How do you grip a surface where greasy side chains sit right beside charged ones? This site on a minor capsid protein mixes leucines and tyrosines with glutamates, arginines and lysines, so a binder has to cover the nonpolar parts while accommodating the charges around them.

The target sequence: MASGAMSRLAATEYQREAIRFAGKYAGYYAELGRLWRAGKMTDAQYVRLCVELERAGHDGSASLAARFVQDFRRLNGVDPGLIVYDEFDAAAALARSFSTMKILKSDPDRVNDTIDAMAAGVNRAVMNAGRDTVEWSAGAQGRSWRRVTDGDPCAFCAMLATRSDYTTRERALTTGHTRRHKRGGKRPFGSKYHDHCGCTVVEVVGPWEPNRADAEYQRTYEKAREWVDGHGLQQSPGNILKAMRTVGGMR

The starting design, a 90-residue minibinder: MSKYELTPEQEKLLVEAFRGVATGKMSPKTKKVIKRLKNLLGEKEFNKKVKLIKEGYKKYKTDEEILEFLKKDDAMKARAFLIVILADIS

Here is the predicted structure of the unmutated complex.
Amino acid sequence: MASGAMSRLAATEYQREAIRFAGKYAGYYAELGRLWRAGKMTDAQYVRLCVELERAGHDGSASLAARFVQDFRRLNGVDPGLIVYDEFDAAAALARSFSTMKILKSDPDRVNDTIDAMAAGVNRAVMNAGRDTVEWSAGAQGRSWRRVTDGDPCAFCAMLATRSDYTTRERALTTGHTRRHKRGGKRPFGSKYHDHCGCTVVEVVGPWEPNRADAEYQRTYEKAREWVDGHGLQQSPGNILKAMRTVGGMR
Amino acid sequence: MSKYELTPEQEKLLVEAFRGVATGKMSPKTKKVIKRLKNLLGEKEFNKKVKLIKEGYKKYKTDEEILEFLKKDDAMKARAFLIVILADIS
Repeated sequence: MASGAMSRLAATEYQREAIRFAGKYAGYYAELGRLWRAGKMTDAQYVRLCVELERAGHDGSASLAARFVQDFRRLNGVDPGLIVYDEFDAAAALARSFSTMKILKSDPDRVNDTIDAMAAGVNRAVMNAGRDTVEWSAGAQGRSWRRVTDGDPCAFCAMLATRSDYTTRERALTTGHTRRHKRGGKRPFGSKYHDHCGCTVVEVVGPWEPNRADAEYQRTYEKAREWVDGHGLQQSPGNILKAMRTVGGMR
Repeated sequence: MSKYELTPEQEKLLVEAFRGVATGKMSPKTKKVIKRLKNLLGEKEFNKKVKLIKEGYKKYKTDEEILEFLKKDDAMKARAFLIVILADIS
């Protein structure tokens, strides 16, 4: 039987792998954009290769997450059970490649900004493939999941990580939305992620012990709640987030 | 300046993919990926990319020489192909 500290460390190790993996694909995607801009492929070739690249990144990230889910369940003395891989959204990938071309046709001086923005979007999409695979797999077993920070979270990610143990009810509410709305803005509150976010998802199974950074974010969250009360404000997610930025000096 | 440049590790993998395509010494997984790319791009374009890679392989030996070759005009067209192979086998 694993200790809570061993479980927390396993989550950190998976997170490092997931972040490194997604970063590779963001780099590959940016390079394709630069090669297209340099005239080294046709528009049709660019679009096709971009979609294939995102499919490979998505499927690889989902596989990494699936292995993590299995290994984490085994670490905690639980049978591997059901694994539900996230499904690749080819339409979203296609749209991203078209947006790149549209923007650069209308404003050819925005090459670096556009390429960076689209690569950041791919980084998030590849990370989300893993996040969603953990969420779907936990839900398939009737379990909840929690968010785990990367040690340099924005205030939003830190706040959500202190609210660990998302319930099966919250999981059920998120399931349908994530399949169709990877463009942002439509994911449930607990499943939203920024382009540069390194936070990952961990199934709630077995003992769990926060690390030092987790404890620091918990203290910042508590101070933020006190700040909100002291200013006569409601304890809404928006007010708490503003307070965390103020009292914690967070993004 | 772009925030998303290929890392030295990624460039090393690019060289490995180059040599694999040139020699035909590839895993069954990589061969499957290459077959999919041949269908995606069409046999004529695929064969052009492979020819460029094989010609470069005859001429350039070190990792640095191969990376510099893949930055030259027509050889850059093969670079995009190798990137997608790398992505699919990673």

Every structure and every gain, loss or tie described here is a computational estimate, with nothing measured.

The binder's last helix lies across the target's Tyr25, Tyr28, Glu31, Leu32 and Leu35. Its second helix meets target Arg48, Leu49 and Glu52, and its N-terminal loop reaches Arg34 and Asp116. Each variant is built on the running best, initially this design.

So here's the deal with asparagine in place of the binder's Asp88: it is predicted to bind the target better. Asp88 presses a negative charge against the target's Glu52, whereas the similarly sized but neutral asparagine only grazes Glu52 and Ala56. Relief from that repulsion is the likely benefit, and Asn88 joins the running best.

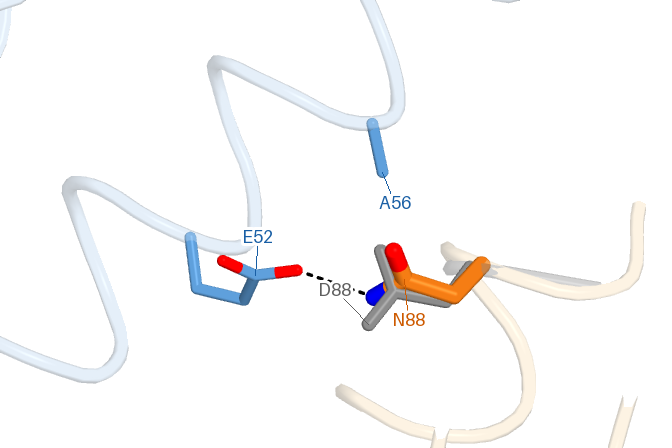
Asparagine in place of Asp88 near target Glu52 and Ala56, with the old side chain gray, the new one orange and target residues blue. Here and below, any dashes link polar atoms that lie close in one sampled model; the discussion ignores those that don't recur across predictions.

With leucine in place of Val84 and tryptophan in place of Ala87, predicted affinity is sharply reduced. Binder Val84 rests on target Leu32 and Leu49, and Ala87 nestles against Tyr25 and Tyr28. With both enlarged, the binder has no reliable placement. Crowding is plausible, though neither edit can be blamed individually.

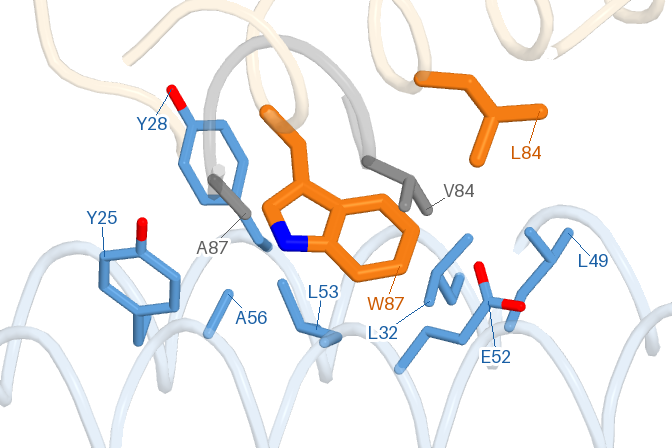
Leucine in place of Val84 and tryptophan in place of Ala87, with target Tyr25, Tyr28, Leu32 and Leu49.

Judged against the running best, valine in place of Glu5 plus lysine in place of Glu16 improves predicted binding. In the binder's opening loop, Glu5 forms a salt bridge with target Arg34 but also sits near the like-charged Glu31. Valine gives up both, just brushing Gly27 and Arg34. Position 16, in the first helix, has no lasting target contact either way. Shedding negative charge may help, but the edits' shares are unknown. Both carry forward.

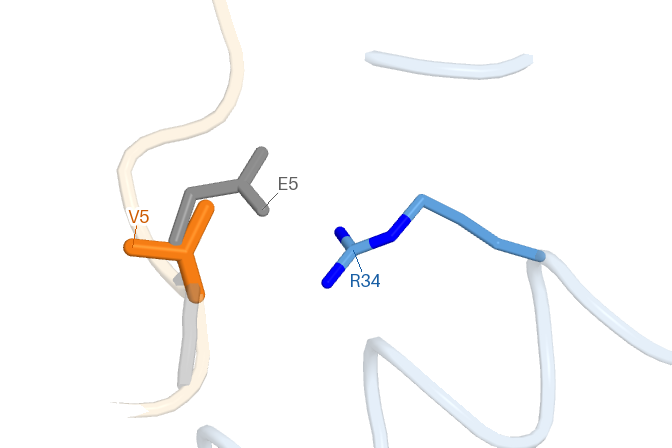
Valine in place of Glu5, with target Arg34.

With asparagine in place of Leu41, the modelled interface becomes much weaker. This second-helix leucine lies against target Leu49, while asparagine hardly reaches even Arg48. The binder also loses hydrogen bonds to target Gln45 and Lys40. A polar amide is probably a poor cover for this nonpolar spot.

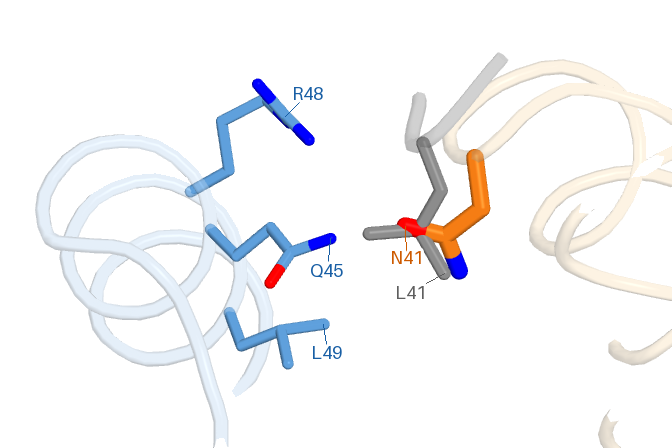
Asparagine in place of Leu41, with target Gln45, Arg48 and Leu49.

Set against the running best, the variant with phenylalanine in place of Ala87 is far inferior in predicted binding. The ring keeps alanine's contacts with target Tyr25, Tyr28 and Leu53 and adds Glu52. But the binder's second helix loses the Arg36 salt bridge to Glu52 and the Leu41 contact with Leu49. Bulk here seems to pry a neighboring patch loose, which would also fit the tryptophan variant.

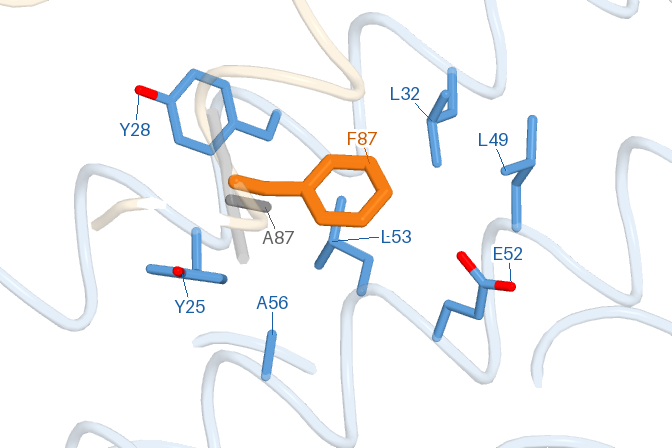
Phenylalanine in place of Ala87, with target Tyr25, Tyr28, Glu52 and Leu53.

Let's talk about methionine in place of Ile83. It is predicted to hurt binding. Both side chains lie on target Tyr28 and Glu31, and methionine also reaches Leu32. In exchange, binder Val84 loses Leu32, Arg79 loses Leu35, and Glu45 loses its hydrogen bond to Gln45. The longer, floppier chain may unsettle its neighbors.

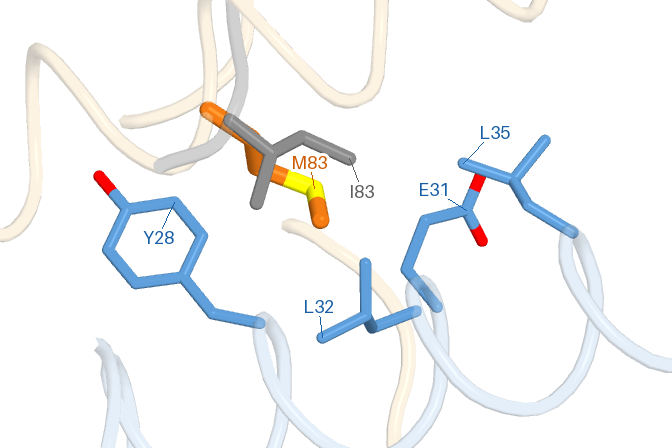
Methionine in place of Ile83, with target Tyr28, Glu31, Leu32 and Leu35.

Here's the deal with alanine in place of Val33 and valine in place of Leu40: the variant is expected to bind better. Both edits trim the binder's second helix. Position 33 has no sustained target contact before or after, and Val40 touches target Arg48 and Glu52 just as leucine does. The contacts don't explain the gain, and both edits enter the running best.

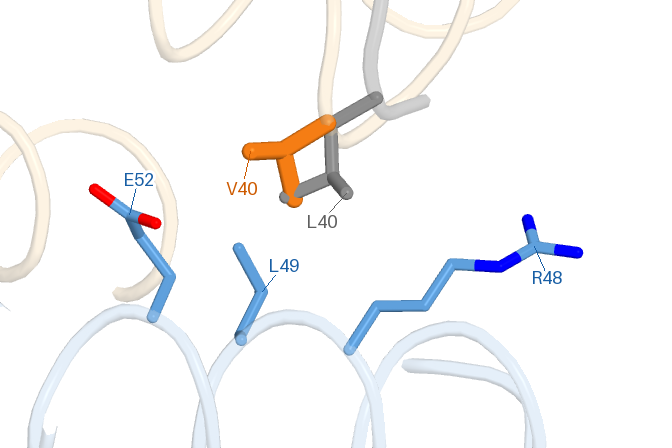
Valine in place of Leu40, with target Arg48, Leu49 and Glu52.

Predicted affinity with leucine in place of Val40 and lysine in place of Arg79 is essentially unchanged. The restored leucine touches target Glu52 but no longer Arg48. On the last helix, lysine preserves arginine's salt bridge to target Glu31 and its contact with Leu35. Both swaps conserve the chemistry, which may explain the tie. Neither is kept.

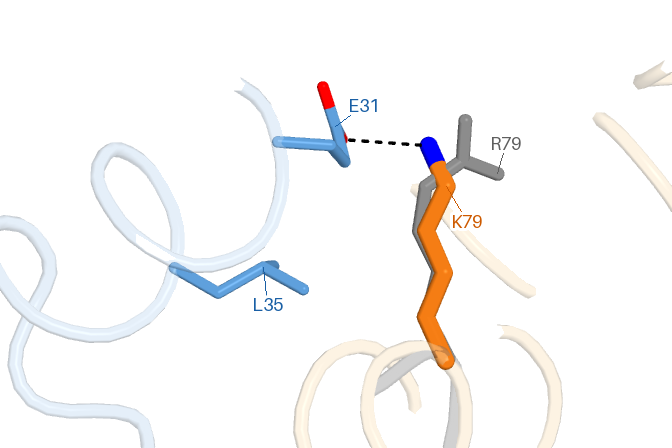
Lysine in place of Arg79, with target Glu31 and Leu35.

Compared with the running best, alanine in place of Ile34 plus methionine in place of Asn88 makes little difference to predicted binding. Binder position 34 stays out of steady contact. Asn88, by now hydrogen bonded to target Glu52 and Arg55, gives way to a methionine that simply leans on Glu52. Those bonds look dispensable, suggesting that removing aspartate's charge is what matters. The running best stays.

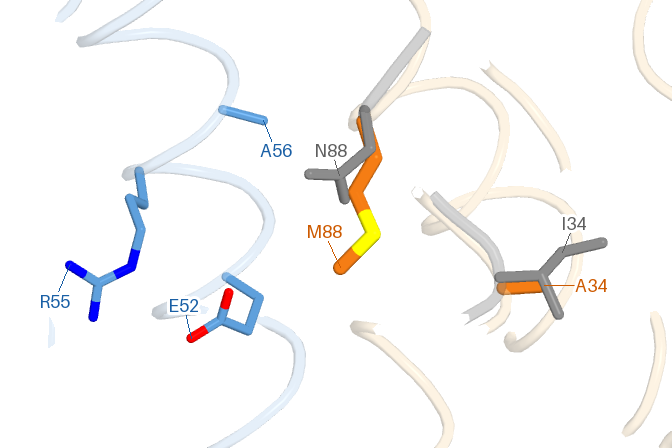
Methionine in place of Asn88 and alanine in place of Ile34, with target Glu52, Arg55 and Ala56.

With arginine in place of Gln10 and leucine in place of Arg79, the computed interface becomes far weaker. Binder Gln10 hydrogen bonds to the backbone of target Lys24 and rests on Tyr28, while Arg79 pairs with Glu31. Leucine cannot make that salt bridge, and arginine may be too long for glutamine's spot. The variant has no dependable bound position, and either edit could be responsible.

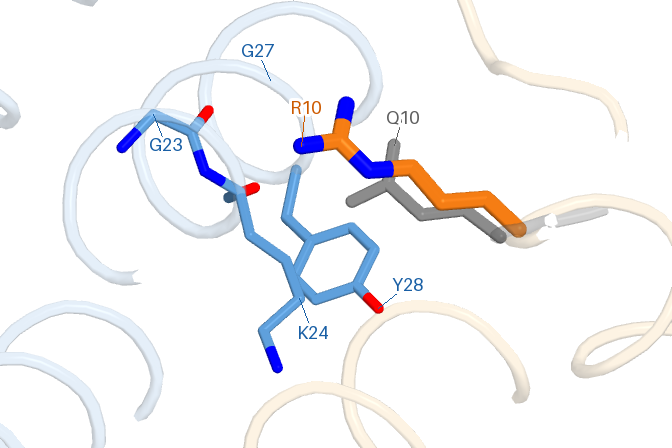
Arginine in place of Gln10, with target Gly23, Lys24, Gly27 and Tyr28.

The variant with only lysine in place of Arg79 is set against the running best, and its predicted binding is about equal. Again the salt bridge to target Glu31 and the contact with Leu35 survive. A positive charge on a long stalk appears to be enough, and Arg79 stays.

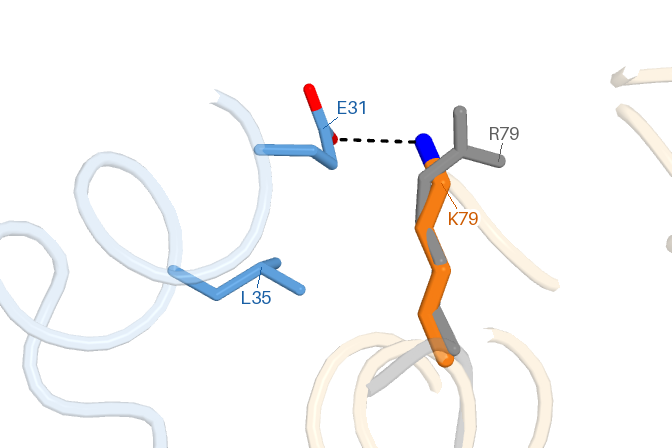
Lysine in place of Arg79, with target Glu31 and Leu35.

Let's talk about lysine in place of Glu45 together with aspartate in place of Arg79. The pair is predicted to hurt binding badly. In the binder's third helix, position 45 loses its hydrogen bond to target Gln45. Asp79 loses the Glu31 salt bridge and scarcely reaches Leu35. A short acid seems ill suited to this acidic neighborhood, though Lys45 may share the blame.

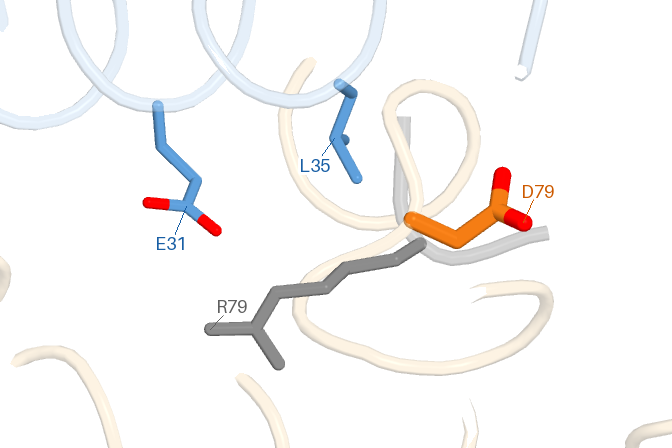
Aspartate in place of Arg79, with target Glu31 and Leu35.

Here's the deal with threonine in place of Arg36 and valine in place of Leu37: modelled binding is about the same. Binder Arg36 forms a salt bridge with target Glu52 but also sits near the positive Arg55. Threonine drops both while still touching Glu52, so the lost attraction and repulsion may cancel. Val37 gives up only a faint contact with Leu49. Neither edit carries forward.

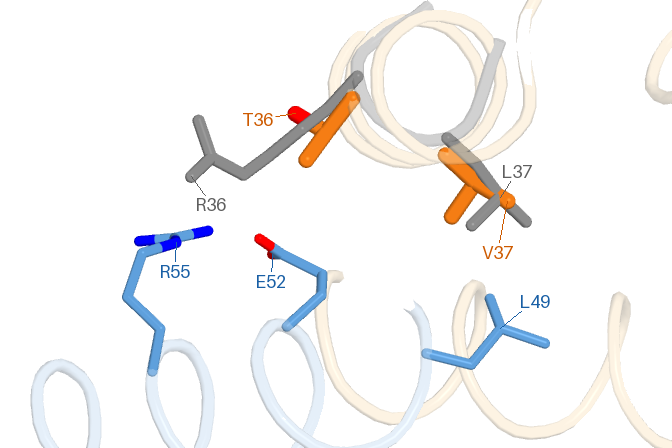
Threonine in place of Arg36 and valine in place of Leu37, with target Leu49, Glu52 and Arg55.

Expected affinity with methionine in place of Leu6 is roughly unchanged. In the binder's opening loop, leucine covers target Gly27, Tyr28 and Glu31, and methionine retains the latter two. Either nonpolar side chain seems to serve, and Leu6 remains.

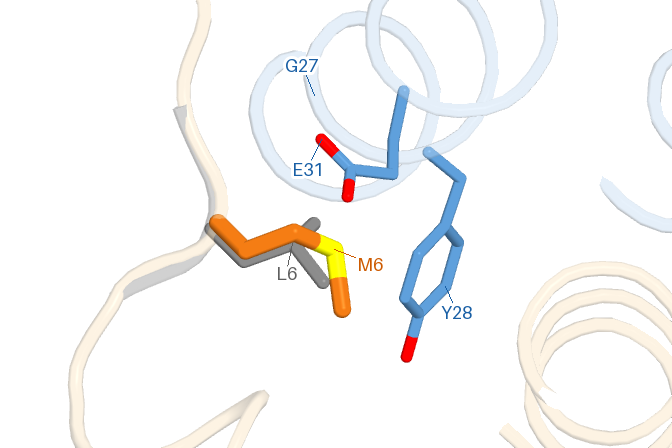
Methionine in place of Leu6, with target Gly27, Tyr28 and Glu31.

Judged against the running best, tryptophan in place of Ile83 greatly diminishes predicted binding. Isoleucine fits against target Tyr28 and Glu31, but with tryptophan no trustworthy complex emerges. Taken with the methionine variant, this suggests little room for a longer or bulkier side chain.

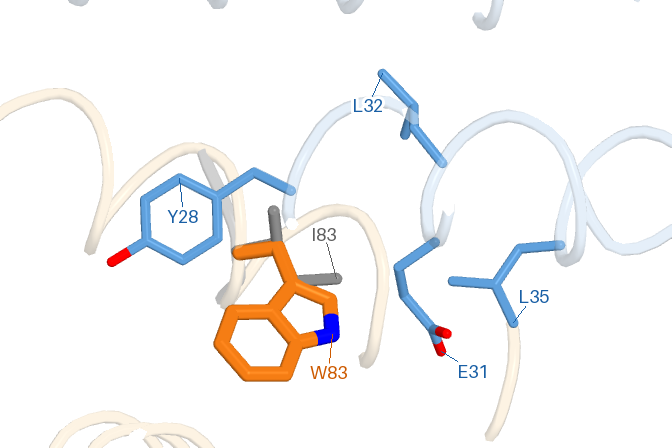
Tryptophan in place of Ile83, with target Tyr28, Glu31, Leu32 and Leu35.

The best design overall carries Val5, Lys16, Ala33, Val40 and Asn88. It has a confidently modelled interface and is predicted to bind far better than the start.

Its sequence: MSKYVLTPEQEKLLVKAFRGVATGKMSPKTKKAIKRLKNVLGEKEFNKKVKLIKEGYKKYKTDEEILEFLKKDDAMKARAFLIVILANIS

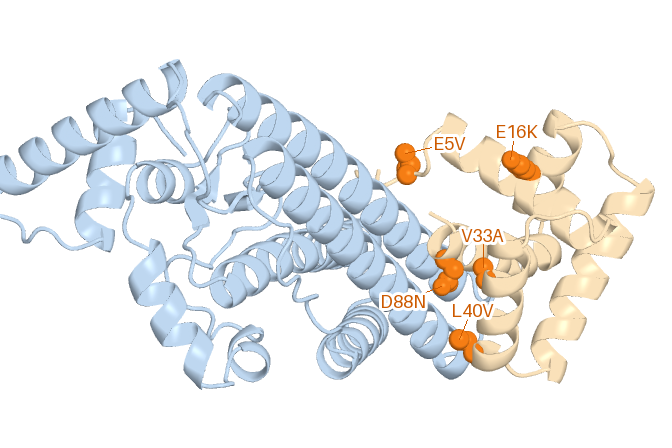
The final complex, with the target pale blue, the binder pale orange and side chains that differ from the start as orange spheres.

So what does this target want? The predictions favor compact nonpolar side chains on the binder's last helix, with Ile83 and Ala87 against target Tyr28 and its neighbors, and Val84 beside them. They also favor Leu41 covering target Leu49. Binder Tyr4 and Gln10 make contacts in both the starting and final designs, though neither is tested alone.

Among the charges, the predictions favor arginine or lysine at binder position 79, facing target Glu31, and a neutral residue at 88, facing Glu52. Positions 6, 36 and 40 appear more forgiving, and salt bridges made beside a like charge seem expendable. The things to avoid are large rings at 83 or 87, a small polar residue at 41, and acids aimed at the target's glutamates.